The target is a DUF1844 domain-containing protein.

Target sequence: MMDQENQKKVDENWKNQVNKEKKESVDSNDVYHQPTFSIFLSSLGMQAMIAMGKLENPLTKKSETNFEQARFLIDTLGVIEQKTRNNLNPEEKTLLEEYLYNLRMMYIELKKSTND

Starting minibinder sequence: DEMDEEIEKLKEEAREVIEEFRKEAGGGEGPVTRLMVLLLKPLRELLRKLEKSDDEEEKKQIMAEIKIYIEVFRNYIEKIKEENQ

A model of the two together, with the target as the first chain:
Amino acid sequence: MMDQENQKKVDENWKNQVNKEKKESVDSNDVYHQPTFSIFLSSLGMQAMIAMGKLENPLTKKSETNFEQARFLIDTLGVIEQKTRNNLNPEEKTLLEEYLYNLRMMYIELKKSTND
Amino acid sequence: DEMDEEIEKLKEEAREVIEEFRKEAGGGEGPVTRLMVLLLKPLRELLRKLEKSDDEEEKKQIMAEIKIYIEVFRNYIEKIKEENQ
Repeated sequence: MMDQENQKKVDENWKNQVNKEKKESVDSNDVYHQPTFSIFLSSLGMQAMIAMGKLENPLTKKSETNFEQARFLIDTLGVIEQKTRNNLNPEEKTLLEEYLYNLRMMYIELKKSTND
Repeated sequence: DEMDEEIEKLKEEAREVIEEFRKEAGGGEGPVTRLMVLLLKPLRELLRKLEKSDDEEEKKQIMAEIKIYIEVFRNYIEKIKEENQ
């Protein structure tokens, strides 16, 4: 059984820490913009495309293939889909389904060409 | 003032790269092109956030993110142009 009292304490401490950072940011003019679901998904999608050699790695400026990393990232999105079922609005649900469908298709096509 | 000029230049740059992407990738149905289409949503969200922001440091962070997307689209556009030759 999950320890909900300890989780509440962590959530409160996190909220307090974020509020402290906002106060310090106002004084220092250092403000942070909040992530969105689409920005989060695009980060994982870009990483998966980089791992499949379809986008250039922005740090190395190289295109490399790492099928294990690509599979892991796609499976991570799959876990996210399972854990967010019935908790996404229709637009968010469609967006996640589109990422999964297209990343899985890209992986399958790439594995076919590599096996040939 | 100077920040406002940089923002407008970046917004125009984003519009240009989106237009070029649609022209060069138009009709494409492969999964890579479809995934690039999905990246348009976060790019548009960042552009809206930039327009509504009242804080200079927040604007700089958003601008840096937008530049990453522009570079990703430009690299993809260059790649498909080479493939079409």

All structures and binding effects here are computed estimates that await experimental testing.

## Candidate 1

Problem: Should I expect changing binder Leu35 to Trp and Asn75 to Lys to boost binding?

Solution: No, expect a steep decline, with no reliably modelled complex. Leu35, on helix 2, nestles among target Met49, Tyr99, Asn102, Leu103 and Met106, while Asn75, on helix 3, only grazes target Glu56. Tryptophan may overfill that largely hydrophobic pocket, though neither change is tested alone.

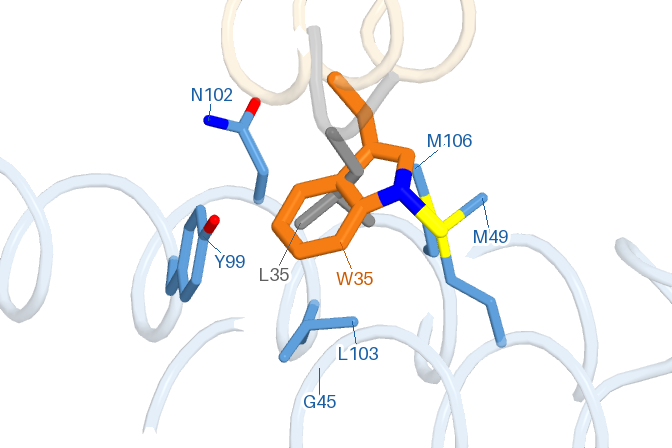
Binder Leu35 (gray) to Trp (orange), with target residues including Met49, Tyr99 and Leu103 in blue. These views use one predicted model apiece and draw its polar contacts as dashes; only those that persist from model to model count as bonds in the text.

## Candidate 2

Problem: Would a variant changing Lys41 to Leu and Lys79 to Arg outcompete the starting template?

Solution: No, it is predicted to lose badly. On helix 2, leucine cannot keep Lys41's salt bridge to target Glu91, and hydrogen bonds to target Ser38 and Ser42 disappear elsewhere. Arg79's new bonds to the target backbone at Gly53 and Lys54 apparently cannot compensate.

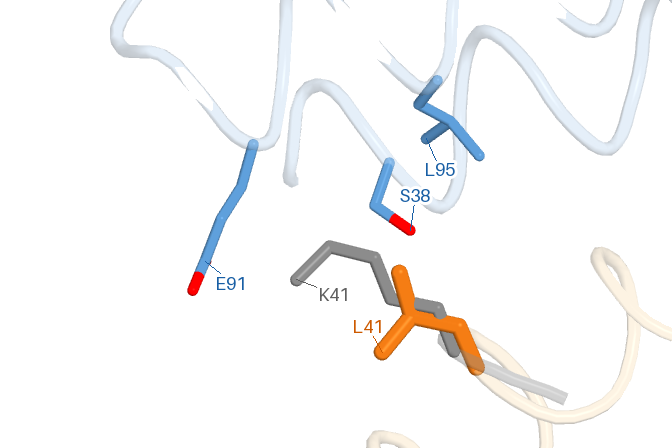
Binder Lys41 to Leu, beside target Ser38, Glu91 and Leu95.

## Candidate 3

Problem: How would you describe the impact of changing binder Val32 to Ser and Leu38 to Glu?

Solution: Strongly negative, by prediction, leaving no dependable docking. On helix 2, Val32 touches target Lys54 and Met106, and Leu38 touches target Glu98 and Tyr99. Both changes remove hydrophobic surface, and the new glutamate may repel Glu98.

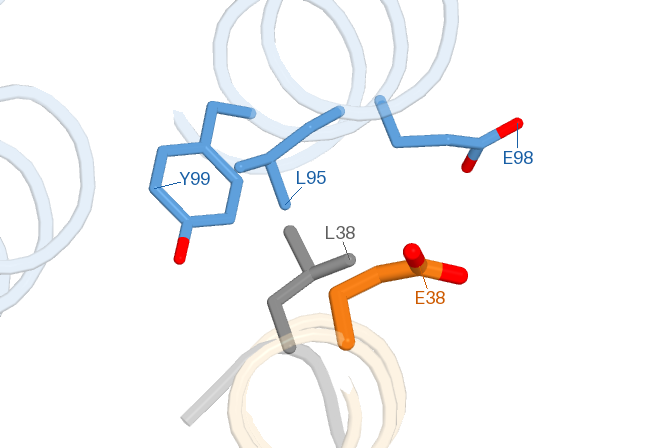
Binder Leu38 to Glu, beside target Leu95, Glu98 and Tyr99.

## Candidate 4

Problem: Could you tell me whether changing binder Ile62 to Lys and Tyr69 to Phe improves or spoils binding?

Solution: It spoils predicted binding severely, and the binder's placement becomes uncertain. On helix 3, Ile62 rests against target His33, and Tyr69 hydrogen-bonds to target Ser42. The added charge, the missing hydroxyl or both could be responsible.

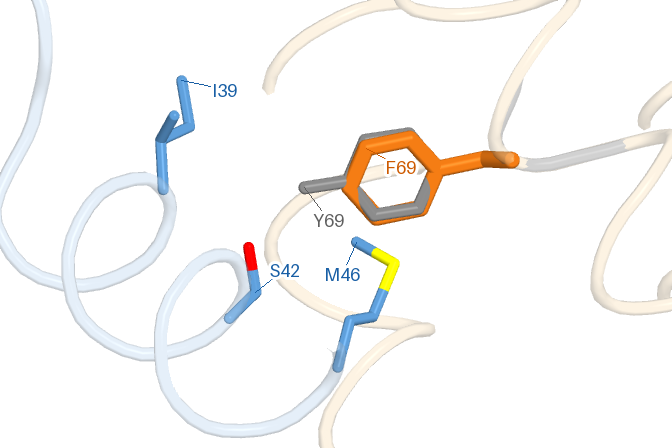
Binder Tyr69 to Phe, overlaid on the template's pose, with target Ile39, Ser42 and Met46.

## Candidate 5

Problem: Should I expect changing binder Leu39 to Ile and Asp55 to Ser to boost binding?

Solution: Yes, a boost is predicted, and this becomes the template. On helix 2, isoleucine keeps leucine's contact with target Met46 but not Ser42. Loop residue 55, previously unengaged, now hydrogen-bonds to target Asn29's backbone, as binder Lys79 does to target Lys54's. These bonds may secure the interface's ends.

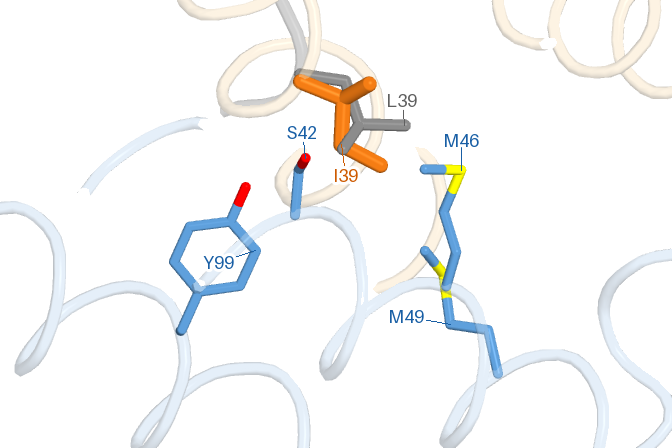
Binder Leu39 to Ile, beside target Ser42, Met46, Met49 and Tyr99.

## Candidate 6

Problem: Would a variant changing Leu38 to Lys and Tyr69 to Phe outcompete the template?

Solution: No, it is expected to lose. Lys38 gains a salt bridge to target Glu98 but gives up leucine's packing against Leu95 and Tyr99. Phe69 still touches target Met46 but cannot hydrogen-bond to Ser42. The charge pair seems a poor exchange for these losses.

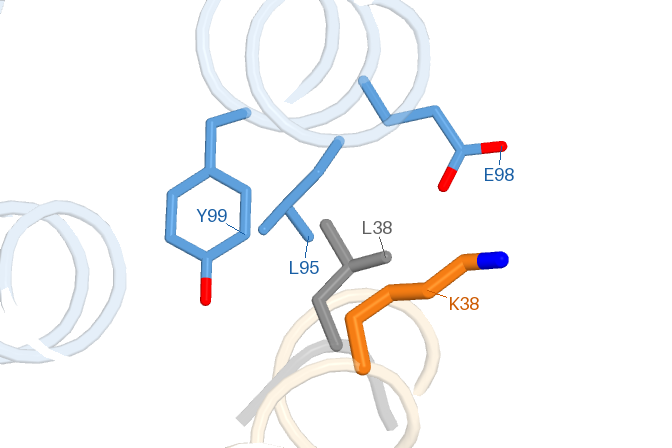
Binder Leu38 to Lys, beside target Leu95, Glu98 and Tyr99.

## Candidate 7

Problem: How would you describe the impact of changing binder Lys41 to Ala?

Solution: Negligible, by prediction, so the template stays. Alanine loses the salt bridge to target Glu91 and contacts with Ser38 and Leu95. That bridge therefore looks dispensable, and its loss alone probably does not explain candidate 2.

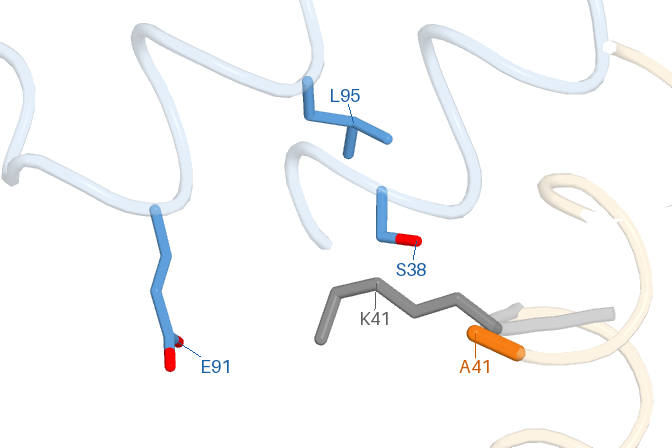
Binder Lys41 to Ala, beside target Ser38, Glu91 and Leu95.

## Candidate 8

Problem: Does changing binder Pro42 to Ala tend to improve or spoil binding?

Solution: It improves predicted binding and joins the template. Proline touches target Ser38, Ile39 and Ser42; alanine keeps only Ile39. Meanwhile, the binder's own Ile39 reaches target Ser42 and Tyr99. Alanine restores a backbone hydrogen-bond donor within helix 2, which may help the helix settle against the target.

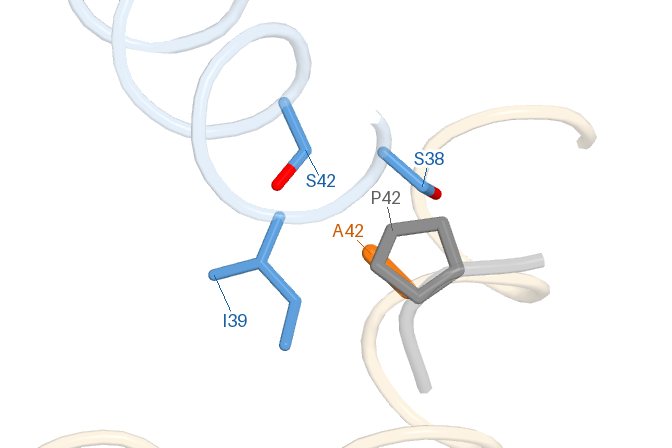
Binder Pro42 to Ala, beside target Ser38, Ile39 and Ser42.

## Candidate 9

Problem: Should I expect changing binder Glu71 to Gln to boost binding?

Solution: No, expect essentially no difference; the template keeps Glu71. On helix 3, neutral glutamine retains contact with target Pro58 but loses the salt bridge to Lys61, suggesting that this charge pair contributes little.

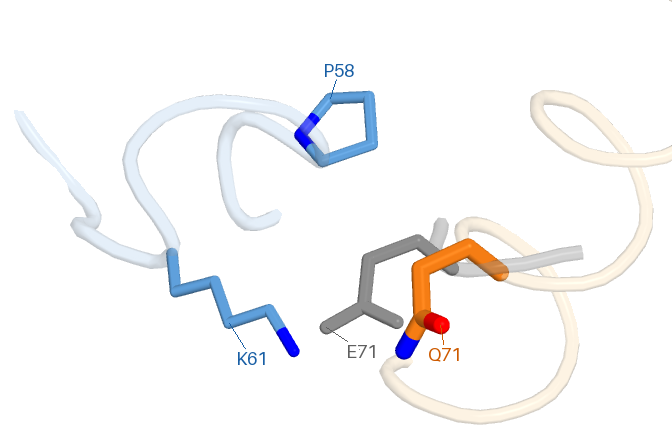
Binder Glu71 to Gln, beside target Pro58 and Lys61.

## Candidate 10

Problem: Would a variant changing Ser53 to Lys, Asp54 to Leu and Glu65 to Phe outcompete the template?

Solution: No, it is predicted to lose. Loop positions 53 and 54 remain unengaged, but the binder docks differently. On helix 3, position 65 trades its hydrogen bond to target His33 for the pocket that previously holds binder Leu35. An exposed aromatic ring may encourage this competing arrangement.

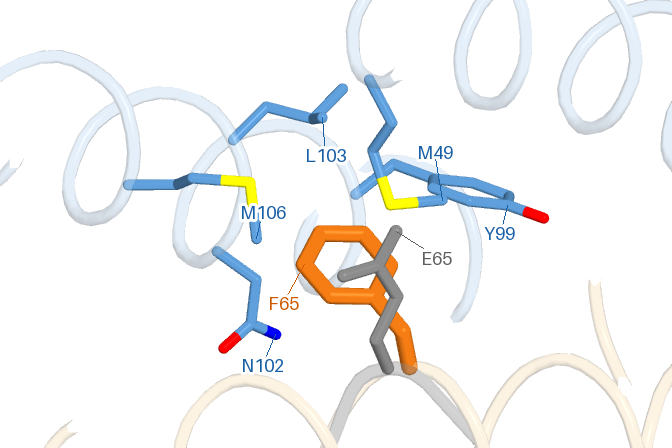
Binder Glu65 to Phe, with the template overlaid on the new pose, beside target Met49, Tyr99 and Met106.

## Candidate 11

Problem: How would you describe the impact of changing binder Leu35 to Tyr?

Solution: The predicted impact is sharply negative, with no trustworthy bound structure. Leucine fits among target Met49, Tyr99, Leu103 and Met106, where tyrosine would bring a bulky ring and a polar hydroxyl. Together with candidate 1, this suggests a pocket too tight for large aromatics from this position.

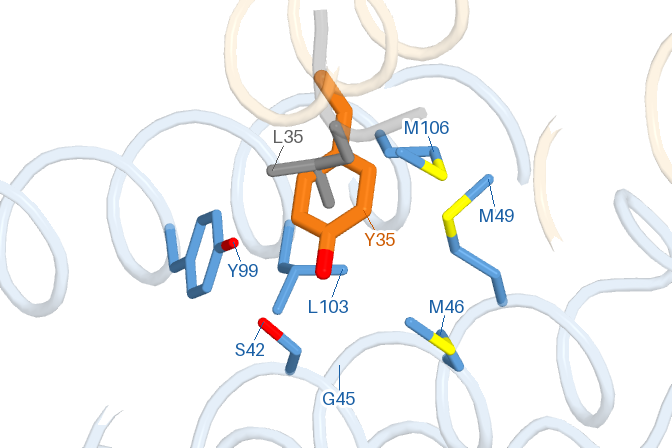
Binder Leu35 to Tyr, beside target Met49, Tyr99, Leu103 and Met106.

## Candidate 12

Problem: Could you tell me whether changing binder Pro31 to Arg and Glu65 to Val improves or spoils binding?

Solution: It is predicted to do neither, and the template stays. Early in helix 2, Pro31 touches target Asn102 and Met106; arginine adds a hydrogen bond to Asn102 and a salt bridge to target Glu109. Val65, however, loses the bond to target His33. Gain and loss may cancel.

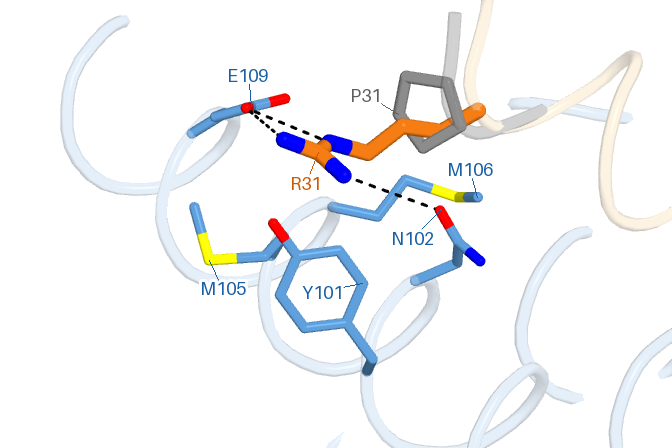
Binder Pro31 to Arg, beside target Asn102, Met105, Met106 and Glu109.

## Candidate 13

Problem: Should I expect changing binder Lys52 to Glu, Ile62 to Leu and Asn75 to Gln to boost binding?

Solution: Yes, expect a boost; all three enter the template. Asn75 already hydrogen-bonds to target Glu56, but the longer glutamine reaches its backbone. Leu62 keeps contact with target His33, whose backbone gains a bond from binder Gln61. Position 52 remains unengaged. The backbone bonds may help, but no single change can be credited.

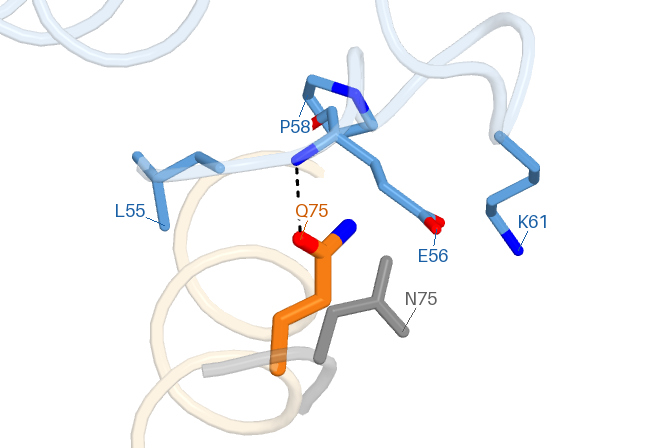
Binder Asn75 to Gln, beside target Leu55, Glu56 and Pro58.

## Candidate 14

Problem: Would a variant changing Arg34 to Trp, Glu45 to Tyr and Ile68 to Val outcompete the template?

Solution: No, it is expected to lose heavily, and no convincing complex emerges. In the template, Arg34 pairs with target Glu98, Glu45 hydrogen-bonds to target Thr36, and Ile68 lies against target Pro58 and Leu59. Aromatics may disrupt helix 2's polar contacts, while the shorter valine may loosen helix 3's packing.

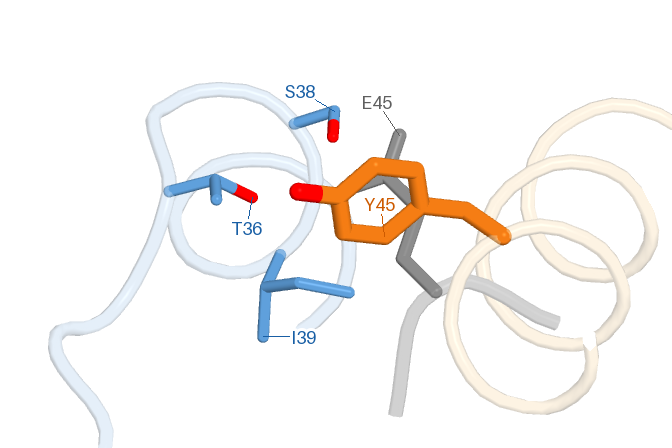
Binder Glu45 to Tyr, beside target Thr36, Ser38 and Ile39.

## Candidate 15

Problem: How would you describe the impact of changing binder Gln75 to Met?

Solution: Negligible, as modelled, so Gln75 stays. Methionine loses the backbone hydrogen bond to target Glu56 but still touches it and also reaches Pro58. Added nonpolar contact plausibly offsets the lost bond.

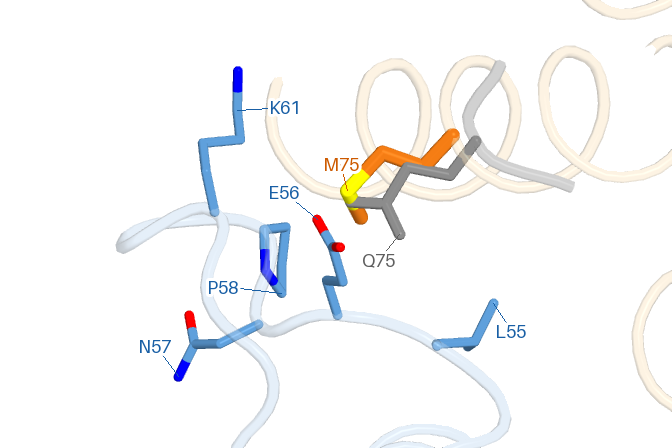
Binder Gln75 to Met, beside target Leu55, Glu56 and Pro58.

## Candidate 16

Problem: Does changing binder Leu46 to Val, Glu57 to Thr and Glu65 to Ala tend to improve or spoil binding?

Solution: It spoils predicted binding. The smaller Val46 still meets target Ile39. On helix 3, position 57 exchanges contact with target Val31 for a hydrogen bond to Asp30. Ala65 cannot bond to target His33, and binder Lys49 loses its bond to target Gln34's backbone. These losses may outweigh the new contacts.

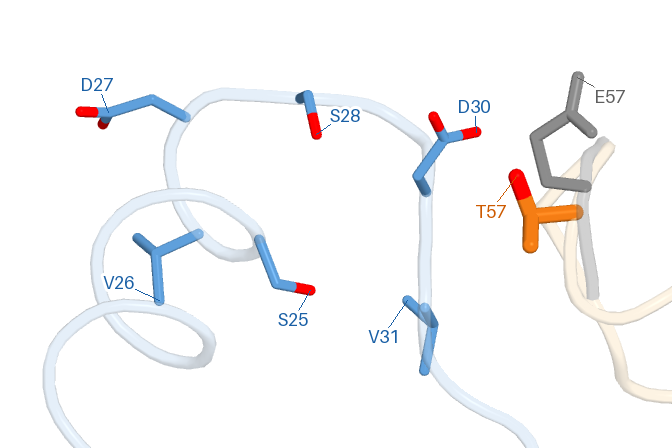
Binder Glu57 to Thr, beside target Ser28, Asp30 and Val31.

## What the target wants

Candidate 13 is the best design overall, predicted to bind far better than the start. It carries Leu39 to Ile, Pro42 to Ala, Lys52 to Glu, Asp55 to Ser, Ile62 to Leu and Asn75 to Gln.

Final sequence: DEMDEEIEKLKEEAREVIEEFRKEAGGGEGPVTRLMVLILKALRELLRKLEESDSEEEKKQLMAEIKIYIEVFRQYIEKIKEENQ

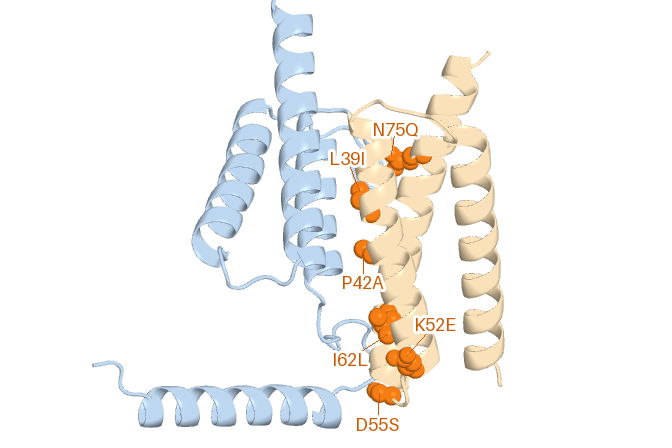
The final complex, with the target pale blue, the binder pale orange and changed side chains as orange spheres.

The predictions favor an aliphatic face on binder helix 2: Leu35 in the pocket lined by target Met49, Tyr99, Leu103 and Met106, Leu38 against target Leu95 and Tyr99, Ile39 against target Met46, and alanine rather than proline at binder position 42.

Around that core, they favor keeping polar partners: binder Arg34 for target Glu98, Glu45 for target Thr36, Glu65 for target His33 and Tyr69 for target Ser42, although each is changed only alongside others. Hydrogen bonds to the target's loop backbones also accompany predicted gains. The salt bridges from binder Lys41 and Glu71 appear optional, and position 75 accepts glutamine or methionine.

The predictions argue against large aromatics at binder position 35 and, less directly, against charge at 38, losing the hydroxyl at 69, and a phenylalanine at 65 that may redirect docking.